Mutations in an antibody Fv against the toxin CcdB

The target is the toxin CcdB from Azospirillaceae: MRHLDVCINPDAAGSPDHPVPYLLVVQGDHVEVATSRVVIPLARLHPGSPVARELTPVVEVAGERLVVMSPLIAGIPVRDIGPAVASLTERHSEIRRAIDVLTGDF

The starting antibody Fv has these variable domains: VH: EVQLVQSGAEVKKPGESLKISCKGSGYIFIFSDIGWVRQMPGKGLEWMGIINLGNSDTRYSPSFQGQVTISADKSITTAYLQWSSLKASDTAMYYCARILPFGPLYIQHWGQGTLVTVSS VL: DIVMTQTPLSSPVTLGQPASISCRSSQSVVDEYGVNYLYWLQQRPGQPPRLLIYEASNRKSGVPDRFSGSGAGTDFTLKISRVEAEDVGVYYCMQALQFPWTFGGGTKVEIK

In silico complex, binder last:
Amino acid sequence: MRHLDVCINPDAAGSPDHPVPYLLVVQGDHVEVATSRVVIPLARLHPGSPVARELTPVVEVAGERLVVMSPLIAGIPVRDIGPAVASLTERHSEIRRAIDVLTGDF
Amino acid sequence: EVQLVQSGAEVKKPGESLKISCKGSGYIFIFSDIGWVRQMPGKGLEWMGIINLGNSDTRYSPSFQGQVTISADKSITTAYLQWSSLKASDTAMYYCARILPFGPLYIQHWGQGTLVTVSS
Amino acid sequence: DIVMTQTPLSSPVTLGQPASISCRSSQSVVDEYGVNYLYWLQQRPGQPPRLLIYEASNRKSGVPDRFSGSGAGTDFTLKISRVEAEDVGVYYCMQALQFPWTFGGGTKVEIK
């Protein structure tokens, strides 16, 4: 799995109505950690979803609009991350900006 | 696969303490809640409280506030329900439920239940 | 606390016939975006509850299409179009707009 891969959330397997169908890998490809990856959950868009213009952008995966839940960024074991099914490399600047908002305010 | 496995049935006397558990198998996401539901014999369901496994924030239904303690050990993905002094009226089935609080409430899994019998 | 009132308390039905369960809340369970925080659960004999319907009308994945939910605001209905033997159990409505989340008193569905 690579930076900005959209991976299946195994917790959502067999449940098309699960609120978090995917995990977005945000760990850089040059970070040499074999056992874990830093991910952001991609959650289904809901009328009351906490969408902030830069912190939690909306993206599209497989025709579905999803919220990048940046405040829920977490390191998780590689075994808990499903196969990659898409990439958000074309949205790189928006994802980087969301992480910068989350972690940096100078 | 994620499962919720509760501790076994308990037979207790009034005044005794008790701690029952609800353990997630596999890796549970830190943004999940575990809720506890009581079902008295022949009665309906009632929420007792919920705990966030990530930060241990706990909310109790008013009728259970001060009556029980809900806690968690996130290193083993386990939630607990605890009484310091059991009453005969605590005789019930207790269920835990894994809740994903993203917009609409989503109850993904239930534990198998723990029967607690309190009799003198 | 939002009080949830279910009717009937018992619903004996003939196999293959419909069943209808009503749920009324003491106050609106709709949020500012128009979402009904109304849920239906099924508890088969000797089993934990399971979620059937979320947000009044959405079937959870894996729930047969003979189950349908309808209603808005304070009045909600669960329908089973053709009751099967496996549908025996107690059905609960639940609101999740306001904590504490509260259940109706339950409706027992049984084959007569």

All structures and changes in binding here are computed predictions, and none is measured. Antibody residues are marked HC or LC for heavy or light chain, and numbering runs sequentially along each chain.

The site has three main parts. CcdB Asp11 and the loop from Gly14 to Val20 face CDR-H3 and the region around CDR-L2. A hydrophobic patch including CcdB Pro41, Met69 and Leu72 receives HC Phe31 and HC Phe102. A second CcdB loop, His46 to Gly48, meets CDR-H3 and CDR-L1. We compare each mutant with the reference, the strongest predicted design so far, beginning with the starting Fv.

1. With HC Ile30→Trp and HC Tyr106→Lys in place, the Fv is expected to bind far worse. In the reference, HC Ile30 only grazes CcdB Ala74, while HC Tyr106 hydrogen-bonds to CcdB Asp17 and lies along Asp17, His18 and Pro19. The mutant cannot be placed reliably on the target, so either the added bulk or the lost ring could be responsible.

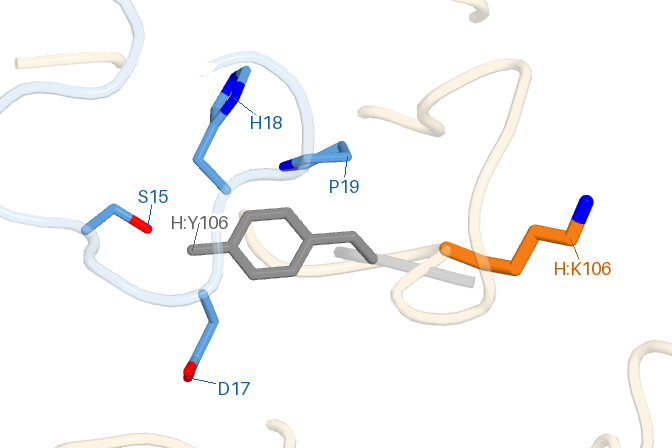
HC Tyr106→Lys, with the old side chain in gray, the new one in orange, and CcdB Ser15, Asp17, His18 and Pro19 in blue. Dashes in these pictures mark polar contacts in a single prediction; the description keeps to bonds found in a majority of the models.

2. HC Phe31→Ala with HC Pro104→Val is predicted to reduce affinity. The phenylalanine, in CDR-H1, covers CcdB Pro41 and Leu72, and the proline, in CDR-H3, rests against CcdB His46. Alanine gives up hydrophobic surface and valine relaxes a backbone constraint. Either could matter, but there is no dependable model of this complex to inspect.

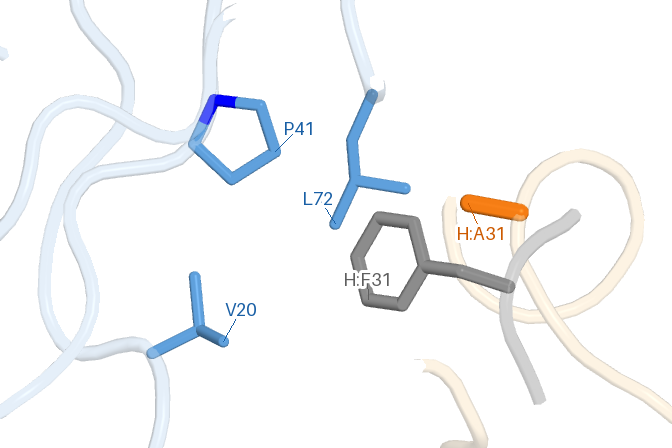
HC Phe31→Ala beside CcdB Val20, Pro41 and Leu72.

3. For HC Leu100→Thr, the binding prediction is a large loss. This CDR-H3 leucine sits against CcdB His18 and Pro19, and with threonine the position of the Fv becomes uncertain. A shorter, more polar side chain probably cannot cover the two rings as leucine does.

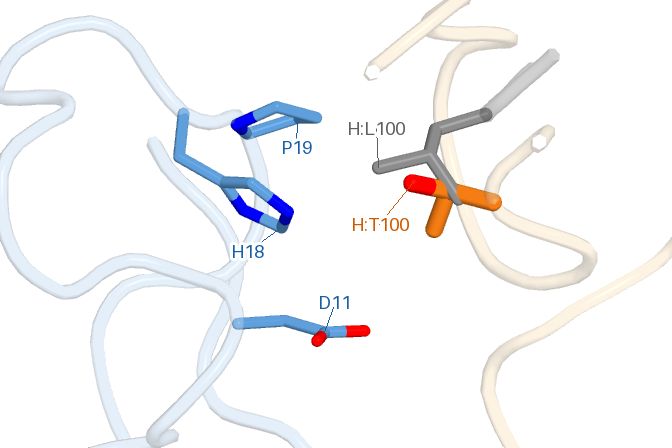
HC Leu100→Thr beside CcdB Asp11, His18 and Pro19.

4. Versus the reference, HC Gly103→Pro with LC Tyr33→Phe binds better in the model. Where glycine hardly reaches CcdB His46, proline packs against it, and LC Glu55 joins in on the same histidine. Either ring at LC position 33 covers CcdB Pro47 and Gly48. Proline may both add surface and stiffen CDR-H3, though this pair alone cannot assign the credit. Both mutations carry forward.

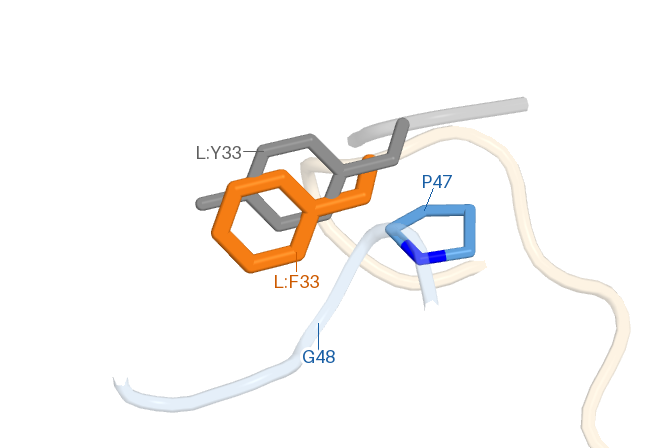
LC Tyr33→Phe beside CcdB Pro47 and Gly48.

5. The computed affinity with HC Gln108→Asp and LC Ser61→Thr exceeds that of the reference. The threonine, in CDR-L2, keeps serine's backbone hydrogen bond to CcdB Asp17 and adds a side-chain bond, while LC Tyr54 also gains a hydrogen bond to that aspartate. HC Gln108 only brushes CcdB Ser15 in the reference, and its replacement makes no lasting contact. Better bonding around Asp17 is a plausible explanation, although the mutations are not separated. Both enter the reference.

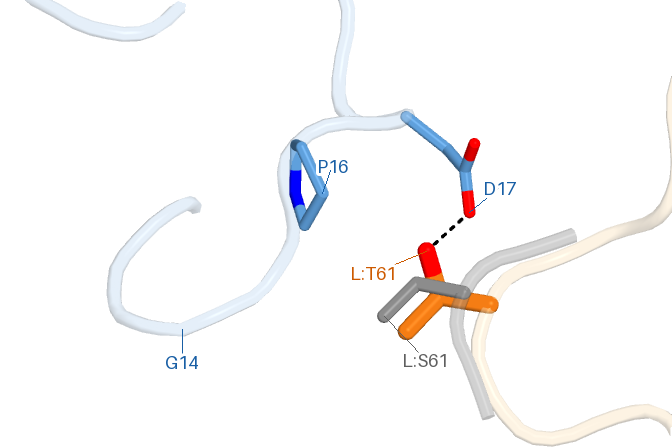
LC Ser61→Thr beside CcdB Gly14, Pro16 and Asp17.

6. With LC Phe33→Met in place, the Fv is expected to bind worse. Methionine still touches CcdB Pro47 but loses Gly48. A flat ring probably covers this proline and glycine surface better than a flexible chain can.

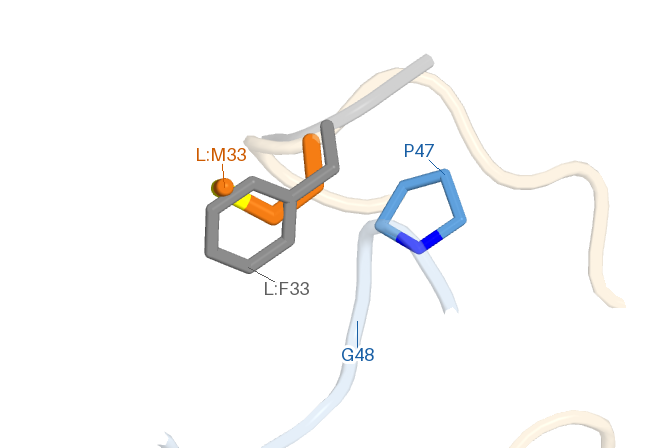
LC Phe33→Met beside CcdB Pro47 and Gly48.

7. LC Phe33→Tyr is predicted to leave affinity about the same. Both rings lie on CcdB Pro47 and Gly48, so the hydroxyl seems to matter little, and phenylalanine stays. Because this restores the starting residue, it also suggests that HC Pro103 supplies the gain in mutant 4.

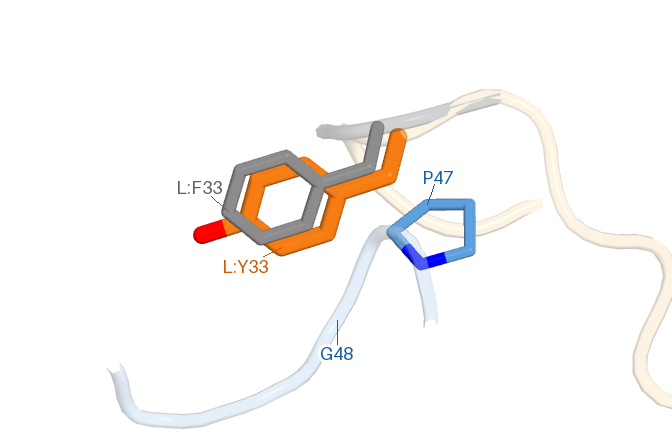
LC Phe33→Tyr beside CcdB Pro47 and Gly48.

8. For HC Leu100→Tyr, the binding prediction is a loss. Tyrosine keeps the contacts with CcdB His18 and Pro19, reaches Val20 and hydrogen-bonds to Asp11, and HC Tyr106 gains contacts too. However, HC Phe102 loses CcdB Pro19, and LC Tyr54 loses its hydrogen bond to CcdB Asp17. The larger ring may disturb its neighbours at a cost that its new contacts do not repay.

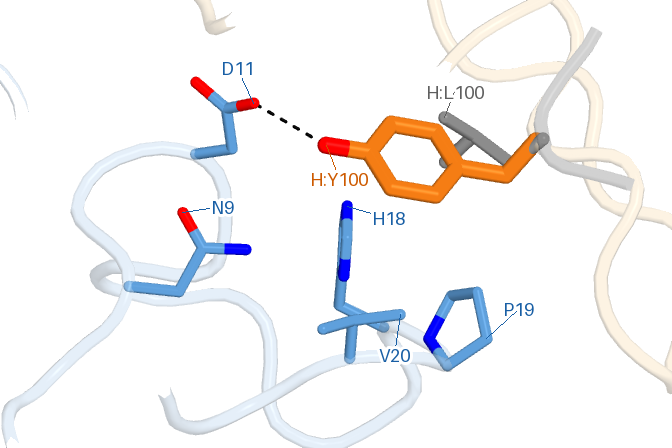
HC Leu100→Tyr among CcdB Asn9, Asp11, His18, Pro19 and Val20.

9. Versus the reference, HC Leu100→Val with LC Arg59→His binds far worse in the model. Valine still meets CcdB His18 and Pro19, and LC position 59 only skims CcdB Asp17 with either residue. HC Tyr106 gains packing on His18 and Pro19 but loses its hydrogen bond to Asp17, and LC Tyr54 no longer packs against that aspartate. The shorter valine may change how the target loop sits, but the histidine could also contribute.

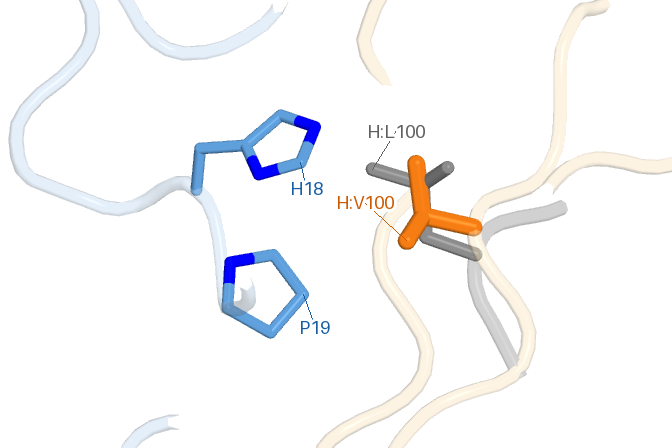
HC Leu100→Val beside CcdB His18 and Pro19.

10. The computed affinity with LC Thr61→Ile trails that of the reference by a wide margin. Isoleucine retains the backbone hydrogen bond to CcdB Asp17 and presses against Pro16 and Asp17, but the side-chain bond disappears. Replacing a hydroxyl with hydrocarbon beside a carboxylate probably leaves the charge poorly satisfied.

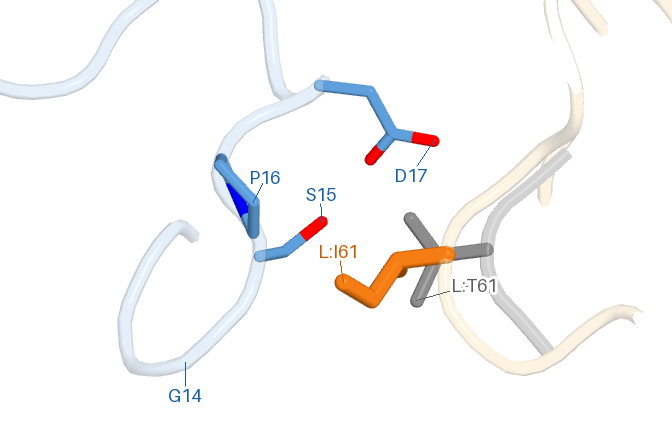
LC Thr61→Ile beside CcdB Gly14, Ser15, Pro16 and Asp17.

11. With HC Arg98→Lys and HC Phe102→Leu in place, the Fv is expected to bind far worse. In the reference, the arginine forms a salt bridge with CcdB Asp11, and the phenylalanine nestles among CcdB Pro19, Val20, Ala43, Met69 and Leu72. The mutant yields no trustworthy bound structure. Charge and hydrophobicity are conserved, so reach or shape probably matters at one or both of these CDR-H3 positions.

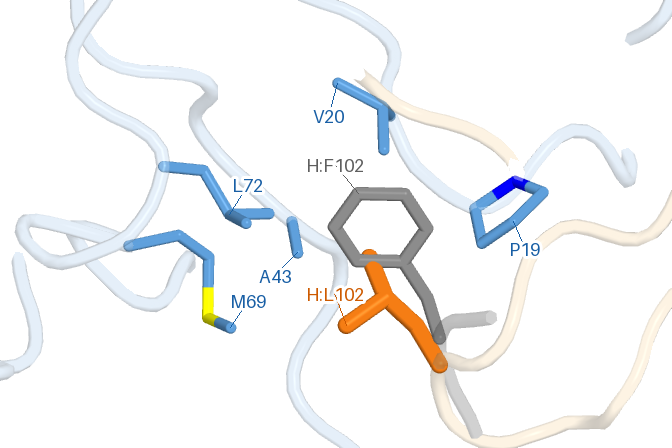
HC Phe102→Leu among CcdB Pro19, Val20, Ala43, Met69 and Leu72.

12. LC Phe33→Trp is predicted to roughly preserve affinity. The larger ring covers the same CcdB residues, Pro47 and Gly48. Taken with tyrosine and methionine, this suggests a preference for an aromatic face, with little regard to its size. The reference keeps phenylalanine.

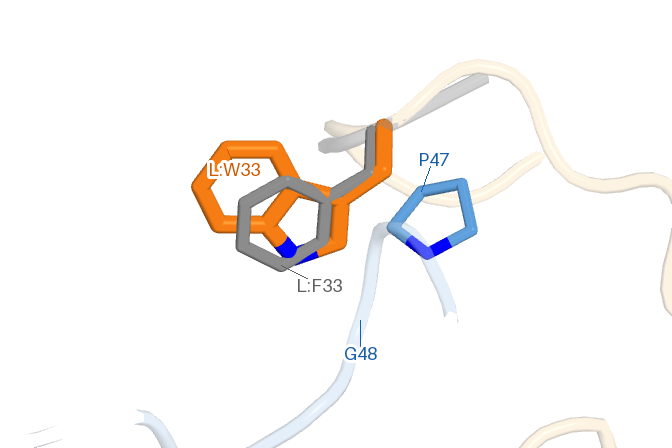
LC Phe33→Trp beside CcdB Pro47 and Gly48.

13. For LC Tyr54→Lys, the binding prediction is essentially no change. This framework position trades a hydrogen bond and packing with CcdB Asp17 for a salt bridge to it. HC Tyr106 loses its own bond to Asp17, and CDR-H1 contacts shift from HC Ile28 to HC Tyr27 and HC Phe29. The gains and losses appear to cancel, and tyrosine stays.

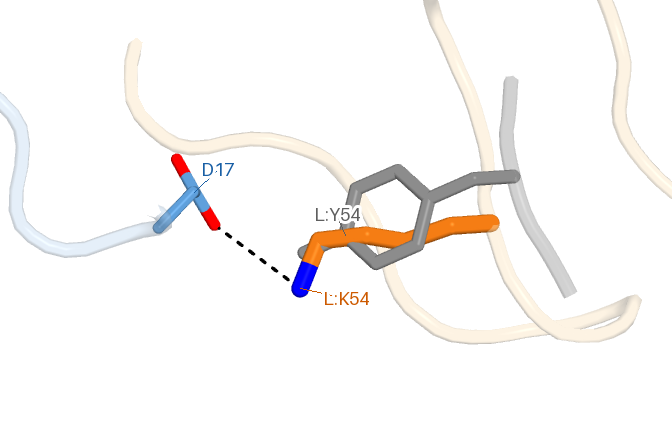
LC Tyr54→Lys beside CcdB Asp17.

14. Versus the reference, HC Tyr106→Leu binds better in the model. Leucine gives up the hydrogen bond to CcdB Asp17 but still packs against it. LC Lys60 now forms a salt bridge with that aspartate, and HC Phe31 gains contact with CcdB Leu72. The smaller, uncharged side chain may make room for a charged partner to reach the carboxylate. This mutation carries forward.

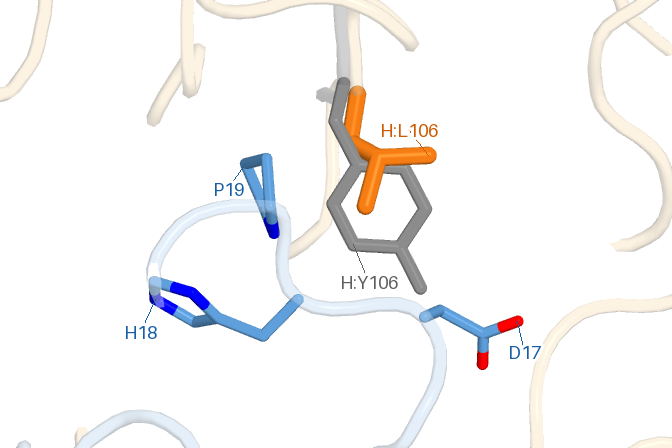
HC Tyr106→Leu beside CcdB Asp17, His18 and Pro19.

15. The computed affinity with HC Leu53→Asn exceeds that of the reference. Neither residue at this CDR-H2 position makes a persistent contact with CcdB, so the contacts do not explain the gain. The mutation is kept.

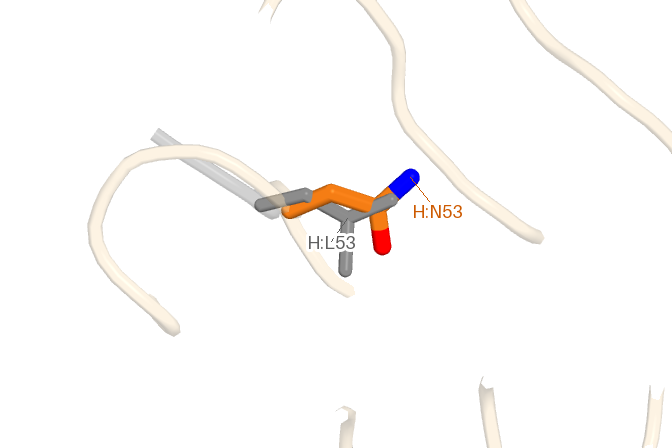
HC Leu53→Asn, with no CcdB residue near enough to be drawn.

Mutant 15 is the best design overall, with this sequence: VH: EVQLVQSGAEVKKPGESLKISCKGSGYIFIFSDIGWVRQMPGKGLEWMGIINNGNSDTRYSPSFQGQVTISADKSITTAYLQWSSLKASDTAMYYCARILPFPPLLIDHWGQGTLVTVSS VL: DIVMTQTPLSSPVTLGQPASISCRSSQSVVDEFGVNYLYWLQQRPGQPPRLLIYEASNRKTGVPDRFSGSGAGTDFTLKISRVEAEDVGVYYCMQALQFPWTFGGGTKVEIK

It is predicted to bind far better than the starting Fv. It carries HC Leu53→Asn, Gly103→Pro, Tyr106→Leu and Gln108→Asp, together with LC Tyr33→Phe and Ser61→Thr.

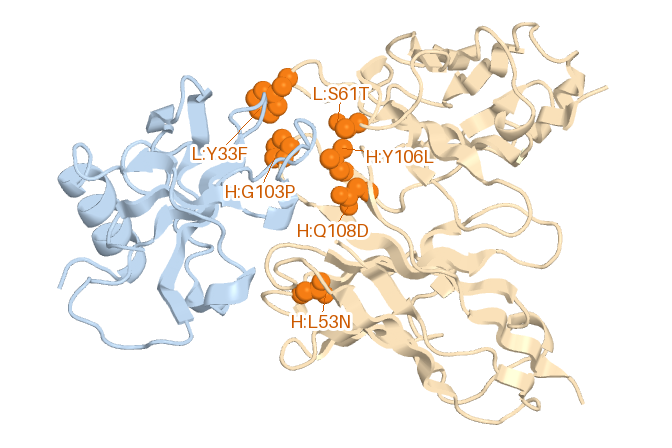
The whole final complex, with CcdB in pale blue, the Fv in pale orange, and side chains that differ from the start as orange spheres.

The predictions favor a binder that surrounds CcdB Asp17 with polar partners: a hydroxyl at LC 61, lysine at LC 60, and tyrosine or lysine at LC 54, with leucine packed alongside at HC 106. They favor leucine at HC 100 against CcdB His18 and Pro19, prolines at HC 103 and 104 against His46, and an aromatic ring at LC 33 over Pro47 and Gly48. They also support keeping HC Arg98 on CcdB Asp11, and HC Phe31 and Phe102 on the hydrophobic patch, although these residues and the prolines are tested only in pairs.

The predictions argue against isoleucine in place of the hydroxyl-bearing residue at LC 61, a flexible chain at LC 33, and either a shorter or a bulkier residue at HC 100. At this site, an added contact seems worth little if it unsettles the contacts around it.